# Reading a nanobody interface with tRNA-specific adenosine deaminase

A helical phenylalanine, surrounded by the binder's loops, marks this site on the tRNA-specific adenosine deaminase of a Clostridiales bacterium.

Target sequence: MTDDITDEEKDIFFMKEALKEAKKSYKKDEVPVGAVLVKEGKIVARGHNNKENKNNPLGHAEIIAINKYCKKYNTWRLNDVTMYVTLEPCLMCSSILQQVRIARTVIAANDPKTGAMGSIININDIKSNHKICIEKGILLEESEELLKTFFKRLRDEKKRKKENI

Starting nanobody: EVQLVESGGGLVQPGGSLTLSCAASGFTVSNSAWAWYRQAPGKKRELVAGIRLSGSTYYADSVKGRFTISRDNAKNSVYLQMNSLRAEDTAVYYCAALYLDKEEYTLNTYWGQGTLVTVSS

Folding the sequences together gives this model.
């Protein structure tokens, strides 16, 4: 007999931690995307977007978290791991998640422009020998608000710089 | 360390009301998620109501509109107001807290000892 609060509530806890990672990116003027990797109820790796500051096109939250996990645990397989990510992974990150055999991916906000886990394409529709359990909408409104606030700040800063000639 | 103590159970007639309390020690009510579960004899423990970390609430379909979960940060306590009680609500009621340990980053569930609610004519 299970003693746990629902799986949905556990997902909320871990997505809150991914949002804390996203806020670190926000503070660095990076698109605020965060990710955590969870194994057996424990956060085993974290990542947040860091593309612009490092001039690194691989500086996505998902890839940073995966690299930290693989280095720490001396492995390339994540088949018993769940990723919580604040924004739907793009095709690059979705392909890596499939390659490492991620068990489950939990997503807060959809990305209609580049999301590859249900928006522009679904990585599970591409023939492979691994299907990812994809769940969406956990803390959607919180993630969307953080992203909206970030892009509003960028627009306001650009407007202010043009006016301050 | 972490302790959860339920109280407020008892015998009540159908249609009656009870308020269950869960007093927490060892962490703050506002930094955790909460639920009430119940277990009738010979049945599995089932979710009754919960408070998410965000503060929003949710309920099992069998109790919607009759039960209300709430928290009181000043008293470090969580409550279950049970109205329009029915015989099928008879069970031991347990409070549970979900708390992410900041040192080990492990999500743990803590349970109280339970309080008996009997709904009988």
């Amino acid at each position: 007999m299970t003693d746990d609060i629902t799986d949905e509530e556990k997902d909320i806890f871990f997505m809150k931690e991914a949002l804390k990672e996203a806020k670190k990116s926000y503070k660095k003027d990076e698109v605020p995307v965060g990710a955590v990797l969870v194994k057996e109820g424990k956060i085993v790796a974290r990542g947040h977007n860091n593309k612009e500051n490092k001039n690194n096109p691989l500086g996505h939250a998902e890839i940073i978290a995966i690299n930290k996990y693989c280095k720490k645990y001396n492995t390339w397989r994540l088949n018993d791991v769940t990723m919580y990510v604040t924004l739907e992974p793009c095709l690059m990150c979705s392909s890596i998640l499939q390659q490492v055999r991620i068990a489950r991916t939990v997503i807060a906000a959809n990305d209609p422009k580049t999301g590859a886990m249900g928006s522009i394409i679904n990585i599970n529709d591409i023939k492979s020998n691994h299907k990812i359990c994809i769940e969406k909408g956990i803390l959607l409104e919180e993630s969307e608000e953080l992203l909206k606030t970030f892009f509003k700040r960028l627009r306001d800063e650009k407007k202010r710089k043009k006016e301050n000639i | 360390e972490v302790q959860l103590v339920e109280s407020g159970g008892g015998l009540v007639q159908p249609g009656g009301s009870l308020t269950l309390s869960c007093a927490a020690s060892g962490f703050t009510v506002s930094n955790s998620a909460w639920a009430w579960y119940r277990q009738a004899p010979g049945k599995k423990r089932e979710l009754v109501a919960g408070i998410r970390l965000s503060g929003s609430t949710y309920y099992a379909d069998s109790v919607k509109g009759r039960f209300t979960i709430s928290r009181d940060n000043a008293k470090n306590s969580v409550y279950l107001q049970m109205n329009s009680l029915r015989a099928e609500d008879t069970a031991v009621y347990y409070c549970a807290a979900l708390y992410l340990d900041k040192e080990e980053y492990t999500l743990n569930t803590y349970w109280g000892q339970g309080t008996l609610v009997t709904v009988s004519s």

All structures and binding changes here are computed, not measured in a laboratory. Numbering runs sequentially along each chain, without an antibody scheme. Each variant of the binder is compared with the baseline, the best design so far.

## L107F

What does an aromatic ring do at CDR3 position 107? L107F is expected to reduce affinity. The leucine nestles against target K10, F13 and F14 and shares a backbone hydrogen bond with G41. With phenylalanine, the binder cannot be placed reliably, perhaps because the ring is too bulky.

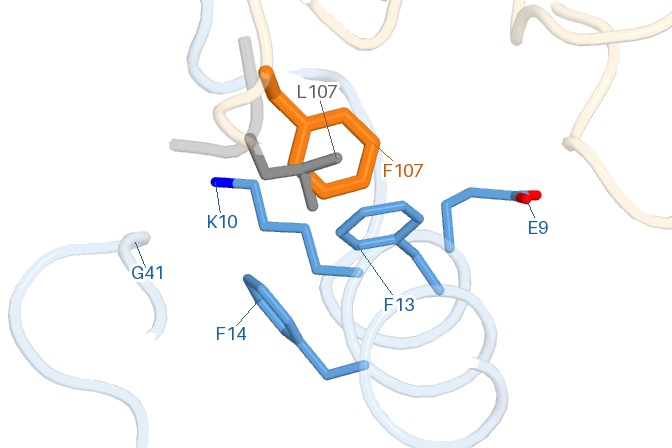
L107F, with the old side chain gray, the new one orange, and target E9, K10, F13, F14 and G41 blue. Only one of the repeated predictions is pictured each time, with dashes for its possible hydrogen bonds; the text counts only contacts that most of the models share.

## T106R

How does a long, positive side chain fare next door? T106R is expected to enhance affinity and joins the baseline. Threonine only grazes target G41 and K42, whereas arginine lies along K42 and hydrogen-bonds to the backbone of E40. These gains apparently outweigh the repulsion from K42.

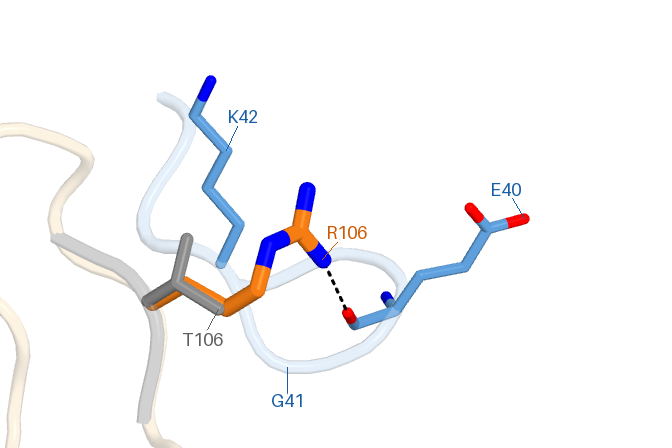
T106R beside target E40, G41 and K42.

## T109D

What happens with an acid farther along CDR3? T109D makes binding less likely, by the model, and is dropped. The threonine has no lasting contact with the target, and the variant yields no dependable complex, so contacts leave this unexplained.

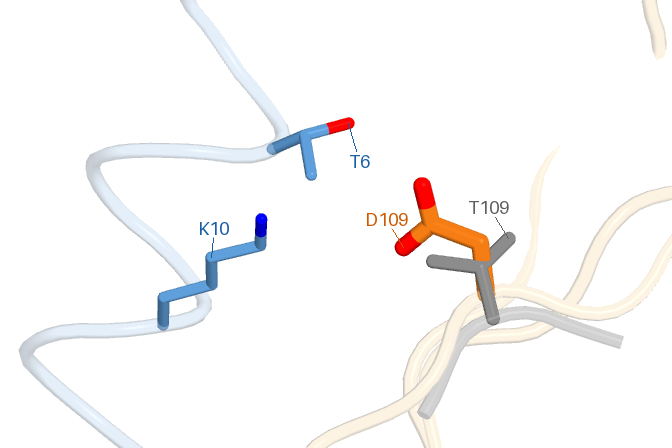
T109D with target T6 and K10.

## Y105A

Does the ring at CDR3 position 105 matter? Y105A leaves predicted affinity about the same, and the baseline stands. Alanine gives up contact with target R46 but still touches I43 and keeps the backbone hydrogen bond to it. The ring seems to add little.

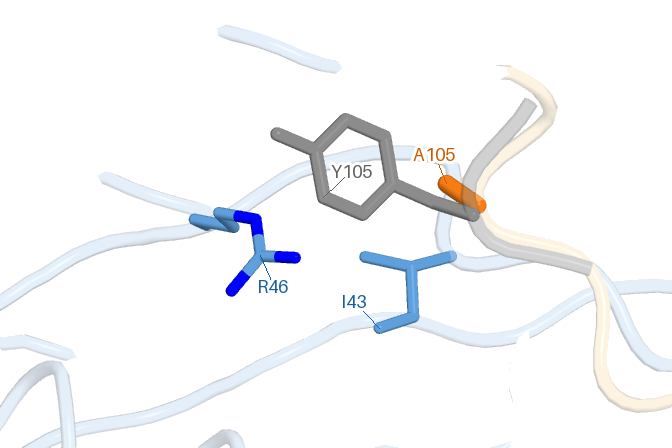
Y105A beside target I43 and R46.

## A97W

What does tryptophan do at the base of CDR3? With A97W, the model makes binding less likely. The alanine has no persistent target partner, and the variant's placement is uncertain. The large ring may disturb the loop itself, though no contact shows this.

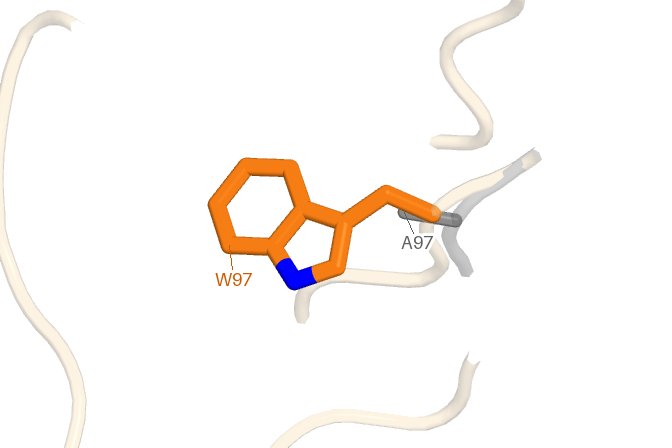
A97W laid onto the earlier design's pose, with no target residue near enough to draw.

## R52L

Can leucine stand in for the CDR2 arginine? R52L is expected to reduce affinity sharply. Arginine rests against target E9, and without it no convincing binding arrangement emerges. A short, nonpolar side chain is probably a poor partner for that acid.

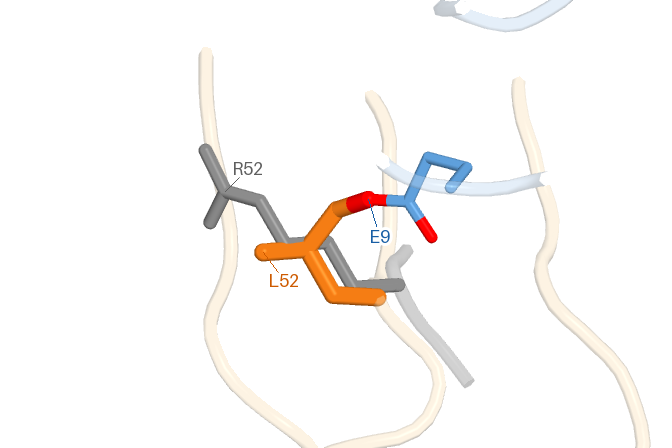
R52L beside target E9.

## R106Y

How does tyrosine compare with arginine at CDR3 position 106? R106Y is far less likely to bind, by the model, so arginine stays. It reaches the target's E40 backbone and leans on K42, while the tyrosine variant finds no reliable position. A rigid ring may be unable to copy that flexible reach.

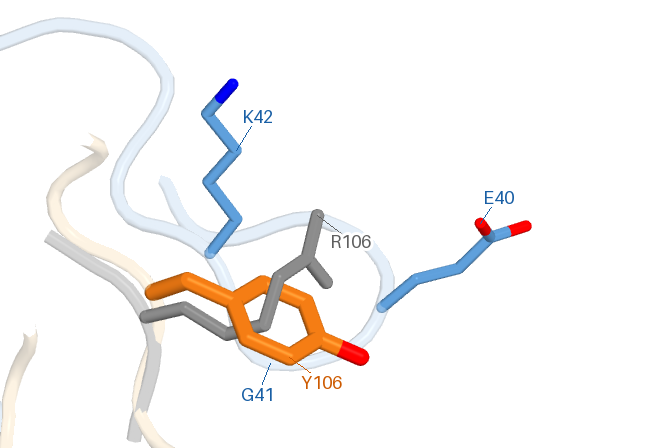
R106Y with target E40, G41 and K42.

## Y105N

What if position 105 carries a small amide? Y105N is expected to enhance affinity and is carried forward with T106R. Asparagine preserves the packing and backbone bond with target I43 and adds a hydrogen bond to R46. Since alanine only matches tyrosine, this polar bond plausibly supplies the gain, even as binder K102 approaches the like-charged target K20.

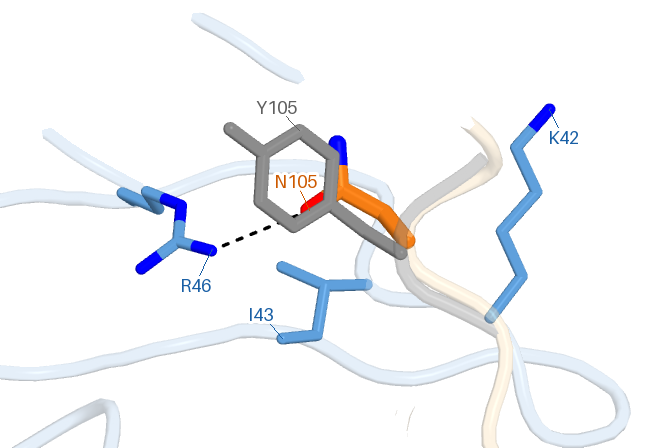
Y105N beside target K42, I43 and R46.

## T109D with N105 present

How does aspartate at 109 fare on this baseline? T109D is again expected to reduce affinity and is left out. Where threonine has no steady partner, aspartate merely brushes target M1, which hardly explains the decline.

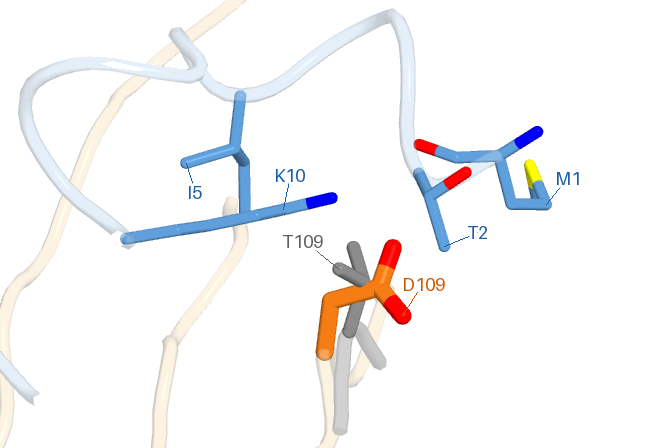
T109D with target M1, T2, I5 and K10.

## N31D+T109D

And if that mutation comes with an acid in CDR1? N31D+T109D is more likely to bind, by the model, and becomes the baseline. Binder D109 now sits against target M1 and T2, hydrogen-bonding to both backbones and to the T2 side chain. Binder A35 and Y37 also meet M1, and Y37 bonds to target D4. In exchange, binder A33 and L98 leave target E9, and L98 leaves K10.

Binder position 31 only skims target F13, before and after. Adding N31D evidently changes how T109D fares, but its contacts do not say why, and it is never tested alone.

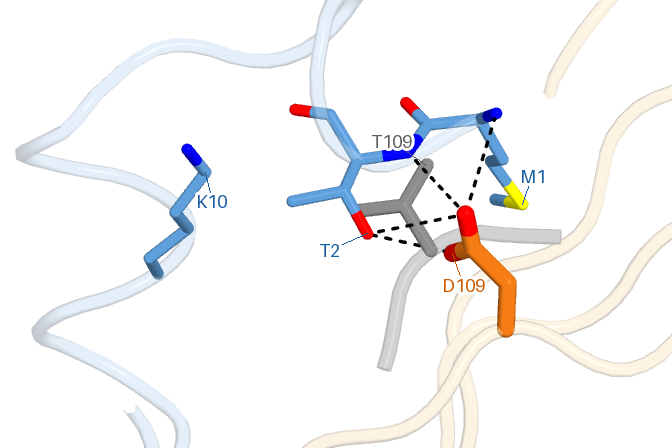
T109D beside target M1, T2 and K10.

## S32D

What about another acid in CDR1? A large drop in affinity is expected from S32D. Serine lightly touches target F13, and the aspartate variant has no trustworthy placement. A charge at this spot beside the hydrophobic ring may be costly.

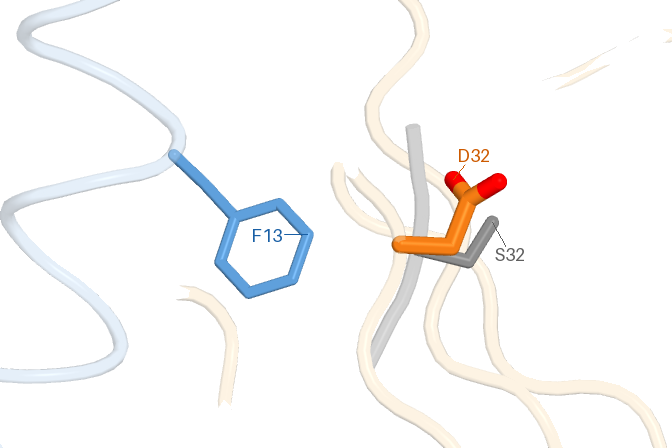
S32D laid onto the earlier design's pose, with target F13.

## D109L

Does position 109 prefer a hydrophobic side chain of similar shape? D109L lowers the modelled likelihood of binding, so aspartate remains. Leucine cannot form side-chain hydrogen bonds, and the contacts with target M1 and T2 vanish. Binder A35 and A96 also release M1, and Y37 loses its bond to target D4, suggesting a looser hold on the target's N-terminus.

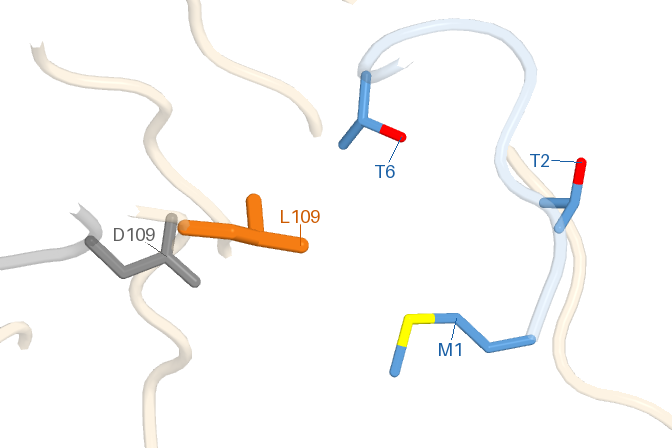
D109L with target M1, T2 and T6.

## Y58N+N105D

What follows from a smaller CDR2 residue together with an acid at 105? Y58N+N105D is expected to reduce affinity. Binder D105 keeps its hold on target I43 and forms a salt bridge with R46, but position 58 loses its faint touch on target I5. Some contacts with target M1 and D4 also disappear. Neither mutation can be blamed alone, and a new salt bridge guarantees nothing.

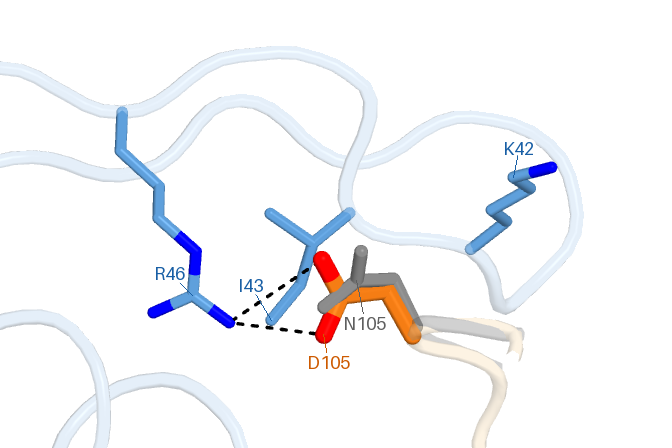
N105D beside target K42, I43 and R46.

## A97L+L100I

How does CDR3 respond to two hydrophobic swaps? By the model, A97L+L100I is much less likely to bind. Position 100 trades target F14 and E17 for F13, and position 97 loses its slight contact with target M1. The binder shifts, gaining a salt bridge from its E104 to target K42 while its A35 and Y37 leave M1. Either mutation could be responsible.

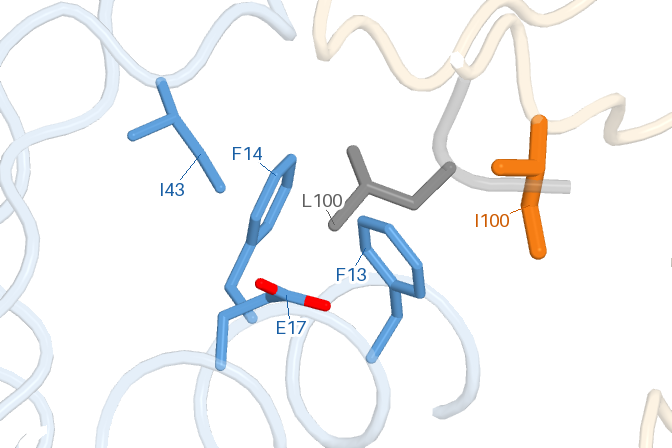
L100I with target F13, F14, E17 and I43.

## A33V

What does a little more bulk do in CDR1? A33V leaves expected affinity essentially unchanged and is not kept. Alanine touches target F13, and valine reaches M1, I5 and E9 as well. However, binder A35 loses target M1 and binder L53 loses target K16, which may cancel the gain.

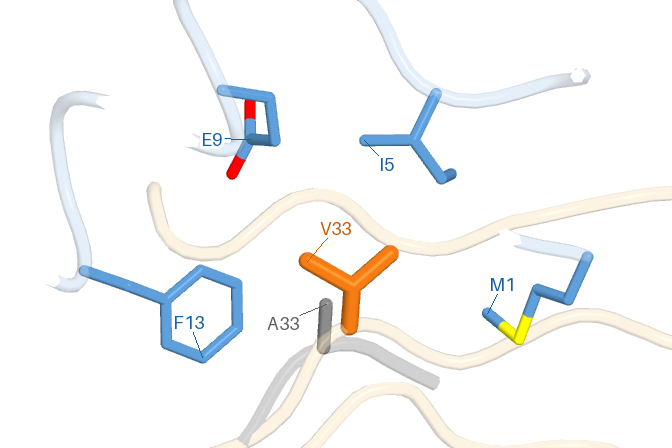
A33V among target M1, I5, E9 and F13.

## R52H

Can histidine take over at CDR2 position 52? R52H is expected to reduce affinity greatly. Arginine's salt bridge with target E9 gives way to a hydrogen bond, and binder A35, Y37 and A96 all lose target M1. Together with R52L, this suggests that the position needs both length and positive charge.

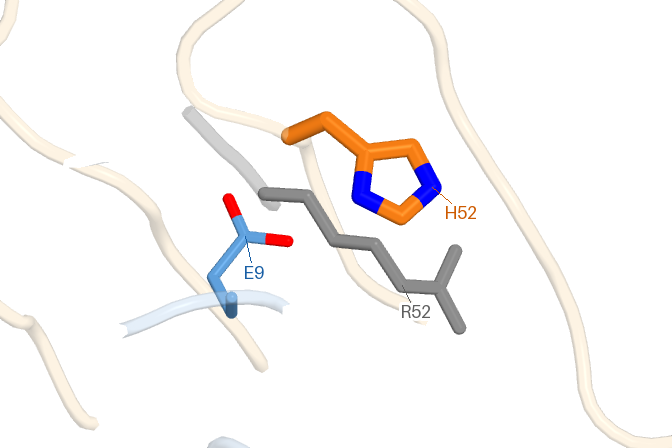
R52H beside target E9.

## L53T+N105G

What comes of shortening side chains in both CDR2 and CDR3? L53T+N105G makes binding far less likely, by the model. Threonine keeps target F13 and hydrogen-bonds to K16, but lacks leucine's packing against I12 and K16. Glycine retains only the backbone bond to target I43, losing the bond to R46. The binder also shifts, and the two mutations' effects cannot be separated.

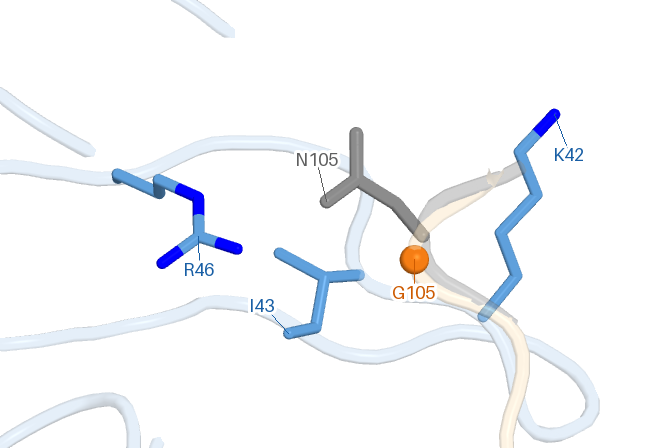
N105G with target K42, I43 and R46.

## N31D+Y105N+T106R+T109D

The best design overall carries these four mutations. It is predicted to be far more likely to bind than the start, with moderate confidence in the modelled interface.

Final sequence: EVQLVESGGGLVQPGGSLTLSCAASGFTVSDSAWAWYRQAPGKKRELVAGIRLSGSTYYADSVKGRFTISRDNAKNSVYLQMNSLRAEDTAVYYCAALYLDKEENRLNDYWGQGTLVTVSS

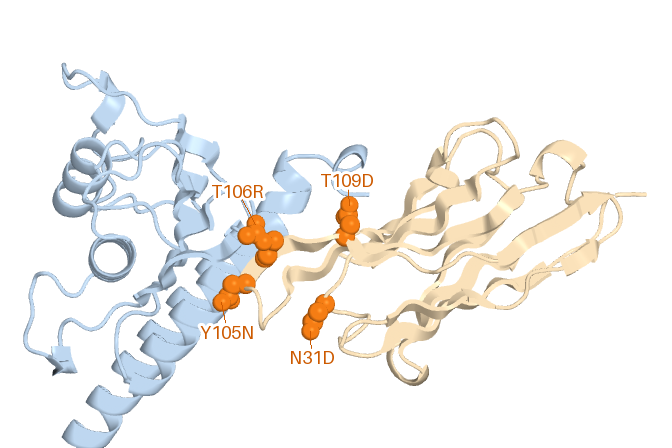
The whole final complex, with the target pale blue, the binder pale orange and the side chains that differ from the start as orange spheres.

The predictions favor a binder that covers target F13 and its helical neighbors with leucines at 53, 98, 100 and 107, and meets target E9 with arginine at 52. In CDR3, they favor backbone pairing with target G41 and I43, an asparagine at 105 for target R46, and an arginine at 106 for the target's E40 backbone. Aspartate at 109 grips the target's N-terminus, but is favored here only alongside N31D.

They weigh against aromatic rings at binder positions 106 and 107, tryptophan at 97, an acid at 32, and replacing R52. Extra contacts at one position are worth judging against whatever the rest of the interface gives up.